# Mutating a minibinder against putative pterin-4-alpha-carbinolamine dehydratase

Target sequence: MAYMLLDAEAVAREVAKLDGWGLGADGVSISKSFKFASFVEAFGFMAEVALVAEKLDHHPDWSNSYSRVDVTLTTHAKKQLTDRDFRLASAMDEAAARRS

Starting binder: GDDEDERRRRRLRREGRIVLRMIRRLIRFYERRVRRGIRPDRHREQVRQLRAFARQVRREFIERPPFPPRFELRVNI

Co-folded model of the target and the binder:
């Protein structure tokens, strides 16, 4: 599946549309920490997002610490941000909102 | 106090059991994709990571629950 590459200006616009995601100092990743009421909610979030990632053929770099999930998104194949990073970020925000 | 710690440990064990069930369901999902030949190497690795995470959940939530548990799951899923 082809990627839509984004220049720095497009990246800035896409980041500005998101809530709570930060652009990495490297300019090629975005990160967010999600906090949940419990381990069950945090892992349920990860399980839902895992299925979305398969649908999008795009996968996060993430870790879980009890009720927290730390996420970094980048397109490893291109060593930069692409449209898929922002599509997955949006899906993650929706999944988290359903658990708030 | 001691009663709060015991209630917390019981809660952690209950949460761990629920998460272990979710892990098992994810493993079955990925194993079905392996059988269908869909990204089999990737999904085999995801299953290995989930099995390792399940062992960590058992240790930290079921057998010897600390508070709060500290663990990481790093997967390219």
């Amino acid at each position: 599946m082809a990627y839509m590459l984004l220049d720095a200006e497009a990246v800035a616009r896409e980041v500005a549309k998101l809530d709570g995601w930060g652009l990495g100092a490297d300019g090629v990743s975005i990160s967010k920490s999600f906090k949940f009421a419990s381990f069950v909610e945090a892992f349920g979030f990860m399980a839902e997002v895992a299925l979305v990632a398969e649908k999008l053929d795009h996968h996060p770099d993430w870790s879980n610490s009890y009720s927290r999930v730390d996420v970094t998104l980048t397109t490893h194949a291109k060593k930069q941000l692409t449209d898929r990073d922002f599509r997955l970020a949006s899906a993650m925000d929706e999944a988290a909102a359903r658990r708030s | 106090g001691d009663d709060e710690d015991e209630r917390r440990r019981r809660r952690l064990r209950r949460e761990g059991r629920i998460v272990l069930r979710m892990i098992r369901r994810l493993i079955r999902f990925y194993e079905r994709r392996v059988r269908r030949g869909i990204r089999p190497d990737r999904h085999r690795e995801q299953v290995r990571q989930l099995r390792a995470f399940a062992r960590q959940v058992r240790r930290e939530f079921i057998e010897r629950p600390p508070f709060p548990p500290r663990f990481e799951l790093r997967v390219n899923i």

Nobody has measured binding here; every structure and effect described is a computed prediction.

## Step 1: Glu15 to Pro

In the starting binder, our baseline, Glu15 to Pro seems unfavorable to predicted binding. Glu15 lies against target Val40 and hydrogen-bonds to target Tyr66, whereas proline only grazes Val40. Proline also fits poorly within a helix, which may be why binder Val57 and Phe61 lose contact with target Phe39.

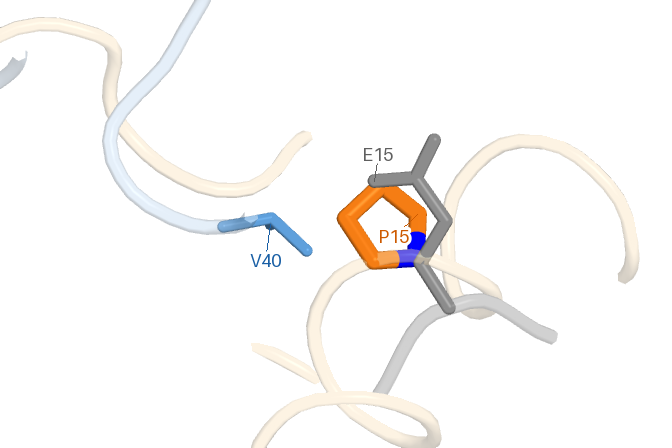
Glu15 to Pro beside target Val40, with the old binder overlaid on the new pose, the old side chain gray, the new one orange and the target blue. Each close-up shows one of several predicted models, with close polar atoms joined by dashes; the text goes by what most predictions agree on, which may be fewer bonds.

## Step 2: Glu15 to Tyr, Arg74 to Ile, Asn76 to Val

Following these mutations, predicted binding drops sharply. The variant cannot be placed reliably, so there are no new contacts to read. Arg74 and Asn76 hardly reach the target, making Glu15 the natural suspect, though it is not isolated.

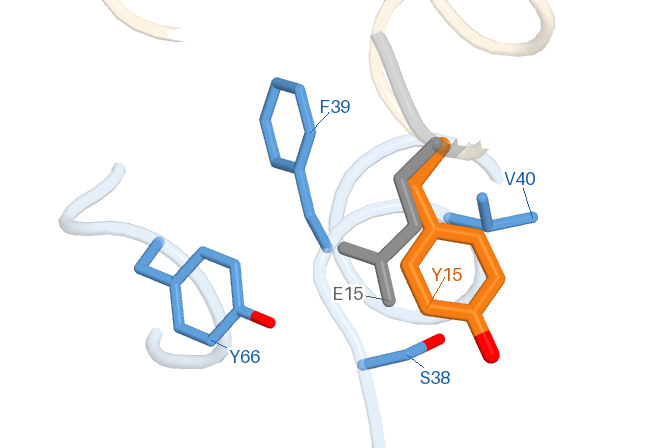
Glu15 to Tyr near target Phe39, Val40 and Tyr66, overlaid on the baseline pose.

## Step 3: Met22 to Ile

When Met22 to Ile enters the baseline, modelled binding weakens. From the binder's first helix, the long, flexible methionine covers target Val40, Phe43 and Gly44, while the shorter, branched isoleucine keeps only Phe43. Lost coverage may contribute, without necessarily being the whole explanation.

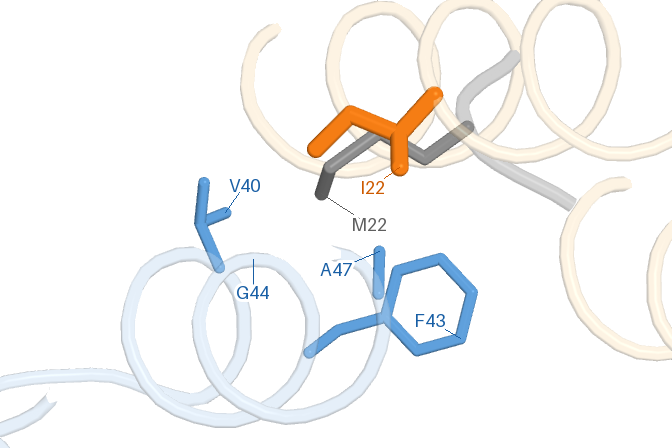
Met22 to Ile beside target Val40, Phe43 and Gly44.

## Step 4: Arg11 to Tyr, Glu15 to Ser, Leu26 to Gly, Arg42 to Lys

This set looks very unfavorable to predicted binding, and no dependable pose emerges. Glycine removes the side chain resting on target Phe43 and Ala47. The hydrogen bonds from Glu15 to target Tyr66 and from Arg42 to target His59 are also at risk.

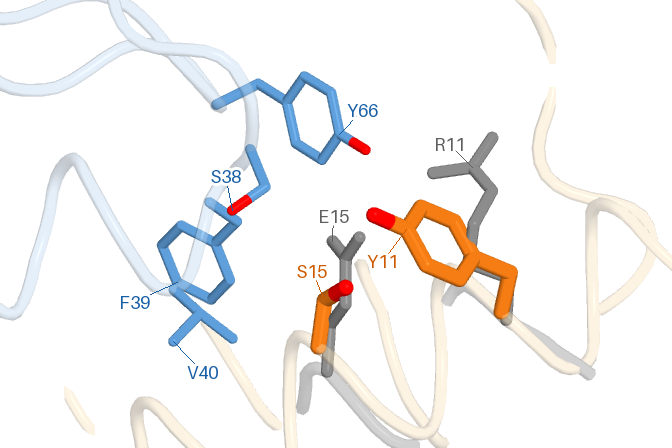
Glu15 to Ser and Arg11 to Tyr near target Val40 and Tyr66, overlaid on the baseline pose.

## Step 5: Leu26 to Tyr, Pro69 to Ser, Phe71 to Pro, Arg74 to Met

After these mutations, expected binding is greatly reduced, with the binder's placement uncertain. Besides enlarging Leu26, they replace the loop residues that give nonpolar contact to target Tyr66 (Pro69) and Phe39 (Phe71). Any of these could matter.

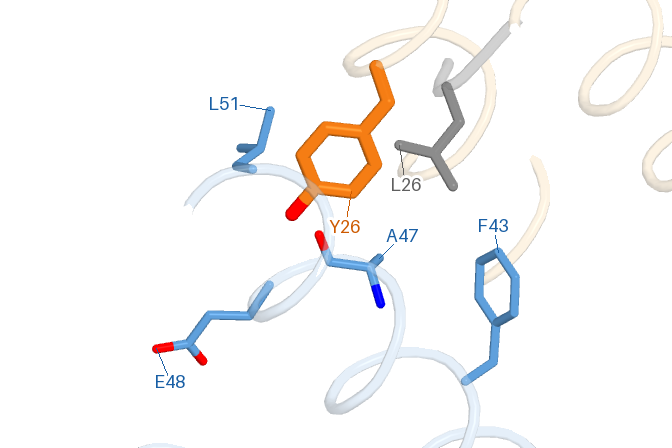
Leu26 to Tyr near target Phe43, Ala47 and Leu51.

## Step 6: Phe61 to Tyr

When Phe61 to Tyr is introduced, predicted binding weakens. In the second helix, Phe61 touches both target Phe39 and Tyr66. Tyrosine keeps only Phe39, and binder Val57 loses its own contact with that ring. The added hydroxyl probably suits this aromatic cluster poorly.

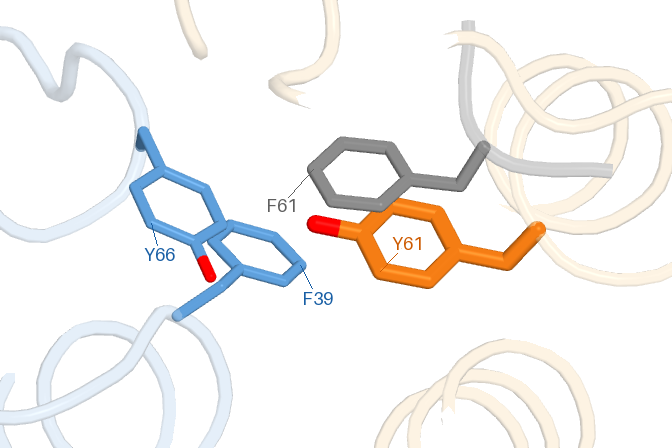
Phe61 to Tyr beside target Phe39 and Tyr66.

## Step 7: Met22 to Arg, Arg39 to Trp, Leu73 to Phe, Ile77 to Val

Together these appear strongly unfavorable to modelled binding. Neutral tryptophan gives up Arg39's salt bridges to target Glu54 and Asp57, and Val77 leaves target Trp62. The gains evidently fall short: Arg22 and Phe73 hydrogen-bond to the backbone of target Val40 and Asn64 respectively, and binder Arg42 pairs with Asp57.

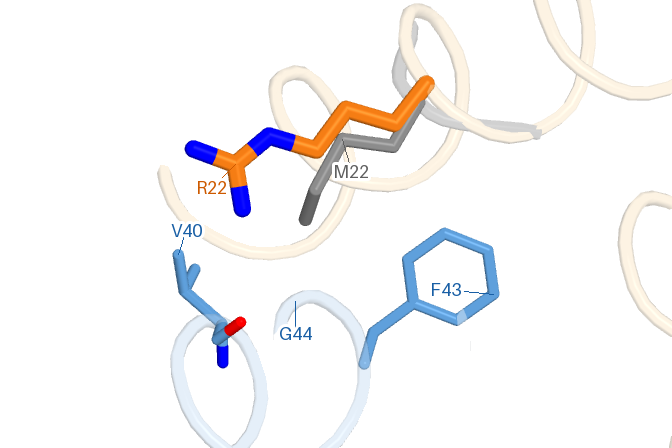
Met22 to Arg beside target Val40, Phe43 and Gly44.

## Step 8: Arg11 to Phe, Phe71 to Asp, Leu73 to Met, Arg74 to Ala

Following this set, predicted binding falls steeply and the pose is unreliable. Only Phe71 has substantial baseline contacts, with target Phe39 and Asn64. Swapping its ring for a charge near Phe39 is a plausible, unproven cause.

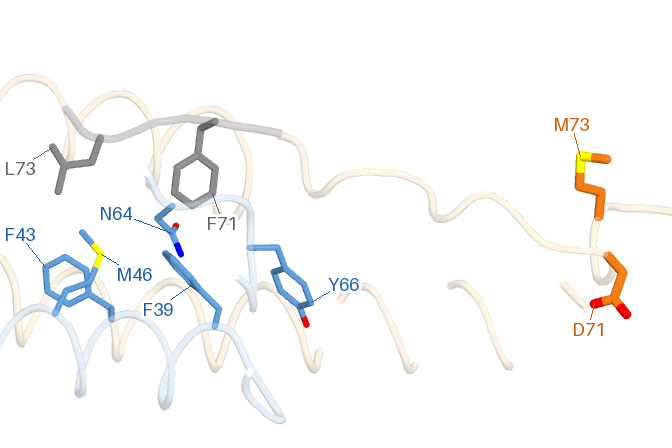
Phe71 to Asp and Leu73 to Met near target Phe39, Phe43 and Asn64, overlaid on the baseline pose.

## Step 9: Leu26 to Tyr, Tyr30 to Arg, Arg39 to Tyr, Arg74 to Tyr

With these in the baseline, computed binding is much weaker. Tyr26 only brushes target Ala47, Arg30 loosens the contact with target Glu54, and Tyr39 forfeits the salt bridges. Tyr74 reaches target Ser63, but the grip on the target's helix looks poorer.

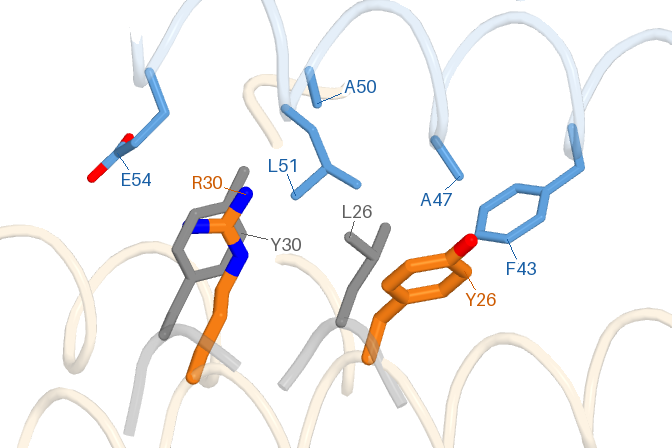
Leu26 to Tyr and Tyr30 to Arg near target Phe43, Ala47 and Glu54.

## Step 10: Leu12 to Phe, Leu26 to Phe, Arg39 to Met, Val57 to Leu

This combination seems highly unfavorable to predicted binding and yields no trustworthy pose. It enlarges side chains already touching target Tyr66, Phe43 and Phe39, and removes Arg39's charge. Crowding, lost salt bridges or both could be responsible.

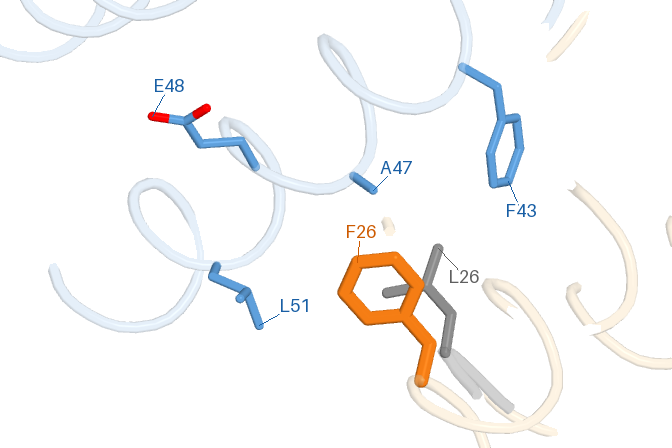
Leu26 to Phe near target Phe43, Ala47 and Leu51.

## Step 11: Phe53 to Tyr

Following Phe53 to Tyr, predicted binding is enhanced, and this becomes the baseline. The second-helix ring stays against target Phe43 and trades its contact with target Phe39 for a hydrogen bond to target Asn64. Unlike at binder position 61, the hydroxyl finds a polar partner, which likely explains the gain.

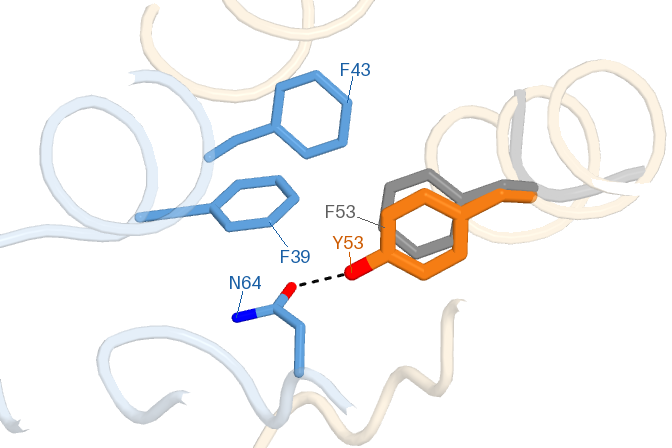
Phe53 to Tyr beside target Phe39, Phe43 and Asn64.

## Step 12: Met22 to Glu, Arg70 to Ser, Leu73 to Phe, Asn76 to Ser

When these are introduced, modelled binding is essentially unchanged, so the baseline stays. Glu22 keeps only target Phe43, as isoleucine did, while the serines contribute little contact. New backbone hydrogen bonds, from Phe73 to target Asn64 and binder Phe71 to target Ser65, may compensate.

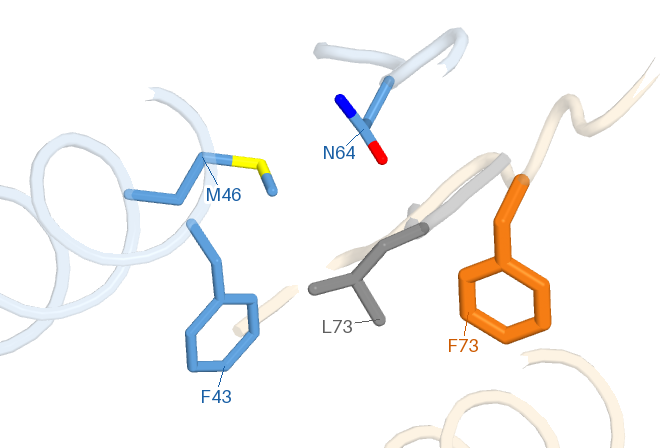
Leu73 to Phe near target Phe43, Met46 and Asn64.

## Step 13: Leu26 to Phe, Phe71 to Arg, Leu73 to Thr

This trio looks strongly unfavorable to predicted binding. Yet Phe26 settles against target Ala47 and Leu51, and Thr73 gains a backbone hydrogen bond to target Asn64, which Arg71 merely skims. Binder Met22 does lose target Val40 and Gly44, but the contacts do not explain so large a drop.

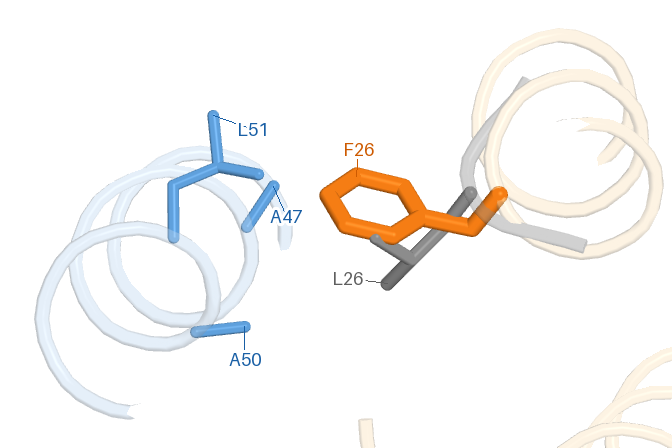
Leu26 to Phe beside target Ala47, Ala50 and Leu51.

## Step 14: Gly1 to Ser, Gln46 to Tyr, Glu72 to His, Ile77 to Leu

After these mutations, expected binding is enhanced, and all four join the baseline. Tyr46 swaps glutamine's hydrogen bond to target Glu54 for ring contact with target His59. His72 hydrogen-bonds to target Ser65 and the Asn64 backbone. Leu77 rests on target Ala50 and bonds to His59 through the backbone, while Ser1 makes no lasting contact.

Binder Arg42 and His43 also engage target Asp57 and Glu54 respectively, although binder Tyr53 loses target Phe43 and Asn64. Better anchoring of the binder's tail may help, but no mutation can be credited alone.

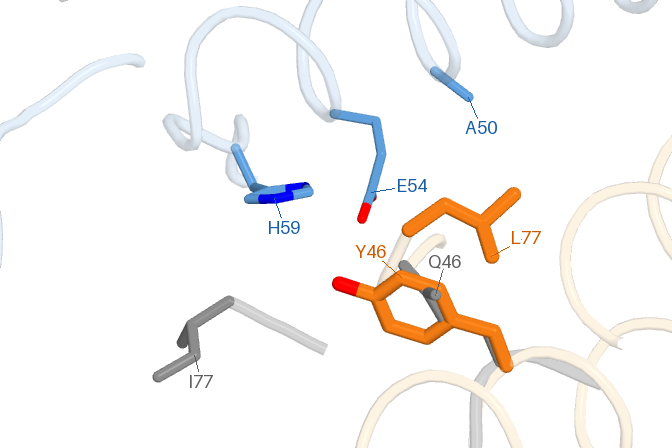
Ile77 to Leu and Gln46 to Tyr near target Ala50, Glu54 and His59, with the old binder overlaid on the new pose.

## Step 15: Val75 to Ile

When Val75 to Ile is introduced, predicted binding stays about level, and it is not adopted. This strand position keeps its backbone pairing with target Trp62, trading packing against Trp62 and Ser63 for further hydrogen bonding. Binder Tyr53 recovers contacts while binder Glu15 and His72 lose bonds to the target backbone, so the effects may cancel.

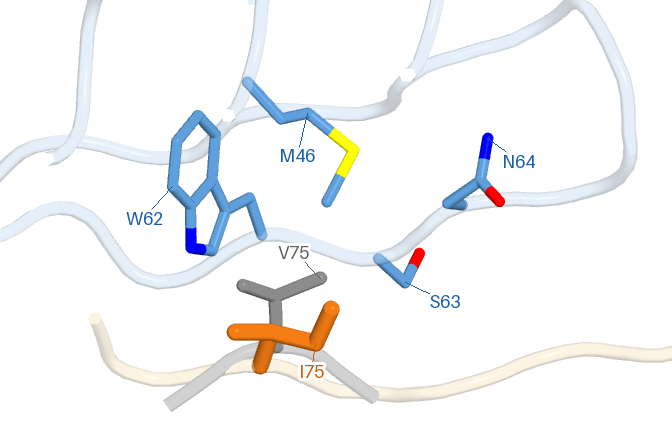
Val75 to Ile near target Met46, Trp62 and Ser63.

## Step 16: Tyr46 to Gln, Glu60 to Asp, Val75 to Tyr

These seem unfavorable to computed binding. Gln46 returns from target His59 to Glu54, and binder Arg42 and His43 lose their bonds to target Asp57 and Glu54. Tyr75 touches target Trp62 without the backbone pairing, and position 60 stays out of contact. These losses apparently outweigh binder Tyr53 regaining target Asn64.

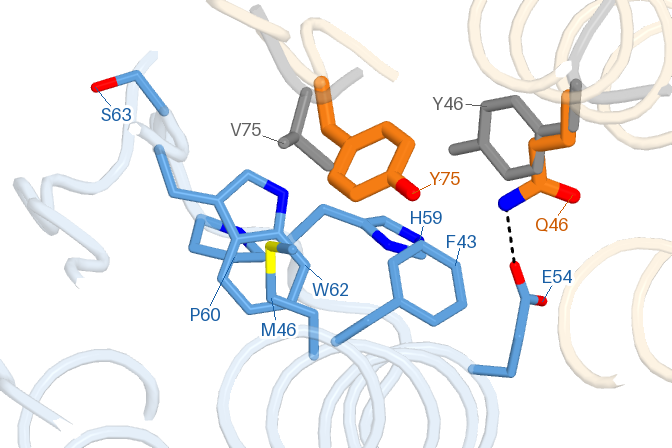
Val75 to Tyr and Tyr46 to Gln near target Glu54, His59 and Trp62.

## Step 17: Arg42 to Glu, Val57 to Pro, Phe61 to Met, Leu73 to Phe

Following this set, predicted binding is drastically reduced, with no credible placement. Glu42 would put a negative charge where arginine pairs with target Asp57. Proline could distort the second helix, and Met61 removes the ring touching target Phe39 and Tyr66.

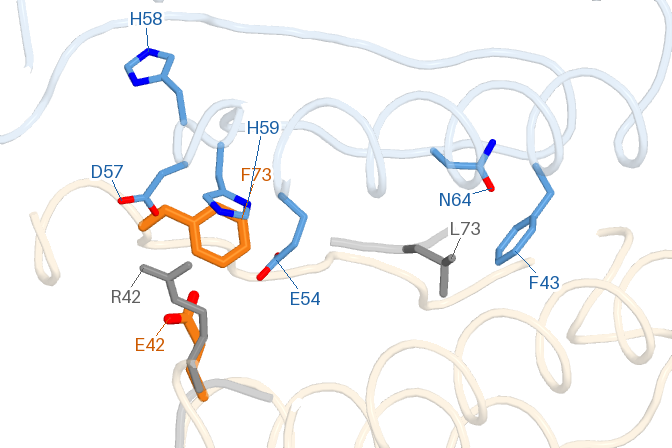
Leu73 to Phe and Arg42 to Glu near target Phe43, Asp57 and His59, overlaid on the baseline pose.

## Step 18: Ile23 to Val, Leu73 to Phe, Val75 to Ile

When these are introduced, modelled binding improves, giving a new baseline. Val23 still touches target Phe43, and Phe73 and Ile75 keep the backbone pairing with target Asn64 and Trp62. Binder Tyr53 now nestles against target Phe39, Phe43 and Met46, while binder Met22 gives up target Val40 and Gly44. Since Ile75 alone made little difference, the gain probably needs Val23, Phe73 or the combination.

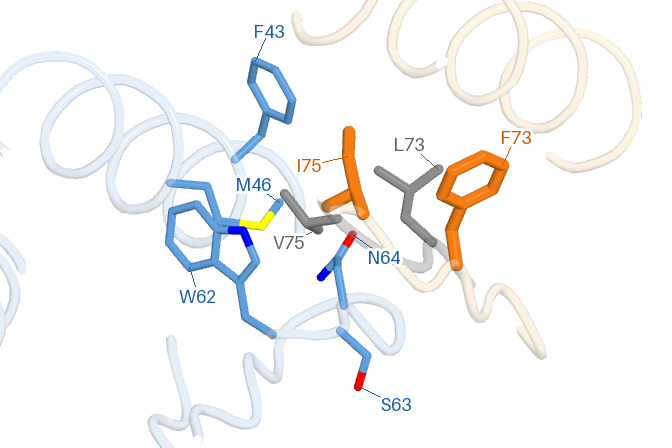
Val75 to Ile and Leu73 to Phe near target Phe43, Met46, Trp62 and Asn64.

## Step 19: Leu12 to Gln, Arg33 to Pro, Phe71 to Tyr, Ile75 to Asn

This set appears very unfavorable to predicted binding, and the pose is unresolved. Pro33 removes a salt bridge to target Glu54 and may disrupt the first helix. The others add polarity beside target Tyr66, Phe39 and Trp62. Their effects cannot be separated.

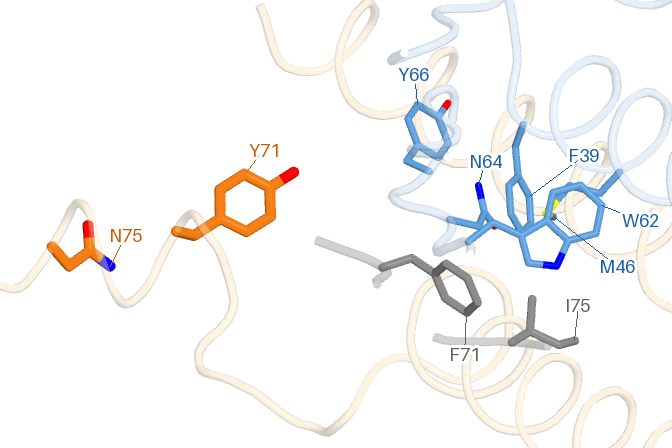
Phe71 to Tyr and Ile75 to Asn near target Phe39, Trp62 and Tyr66, overlaid on the baseline pose.

## The resulting design

The best design comes from step 18 and carries the mutations of steps 11, 14 and 18. It is predicted to bind far better than the starting binder, with a confidently modelled interface.

Final binder: SDDEDERRRRRLRREGRIVLRMVRRLIRFYERRVRRGIRPDRHREYVRQLRAYARQVRREFIERPPFPPRFHFRINL

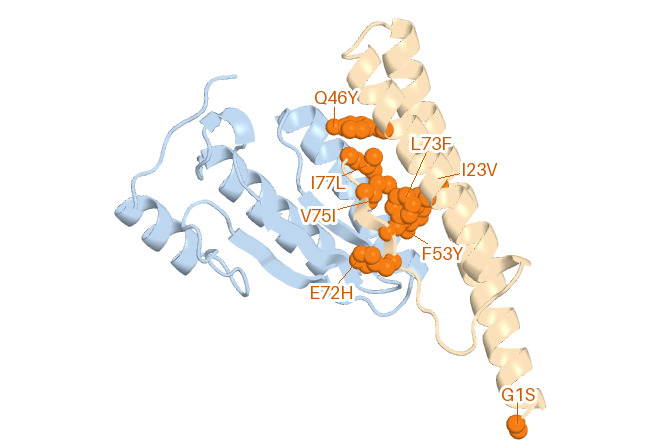
The final complex, with the target pale blue, the binder pale orange and side chains that differ from the start as orange spheres.

## What this target wants

The predictions favor nonpolar cover for target Phe39, Val40, Phe43 and Tyr66, supplied by binder Leu12, Ile18, Val19, Met22, Val23, Val57, Phe61, Pro69 and Phe71. Single mutations support keeping Glu15, Met22 and Phe61, and choosing tyrosine at 53, where its hydroxyl can reach target Asn64.

Near acidic target Glu54 and Asp57, they favor positive or hydrogen-bonding partners such as binder Arg33, Arg42 and His43, with Tyr46 against target His59. Binder residues 71 to 77 do well running along the target's strand, with backbone hydrogen bonds, His72 reaching target Ser65, valine or isoleucine at 75, and Leu77 against target Ala50.

They disfavor proline in the binder's helices and a hydroxyl at 61. Every variant replacing binder Leu26, Arg39, Arg42 or Phe71 also fares much worse, but always alongside other mutations, so those warnings are less certain.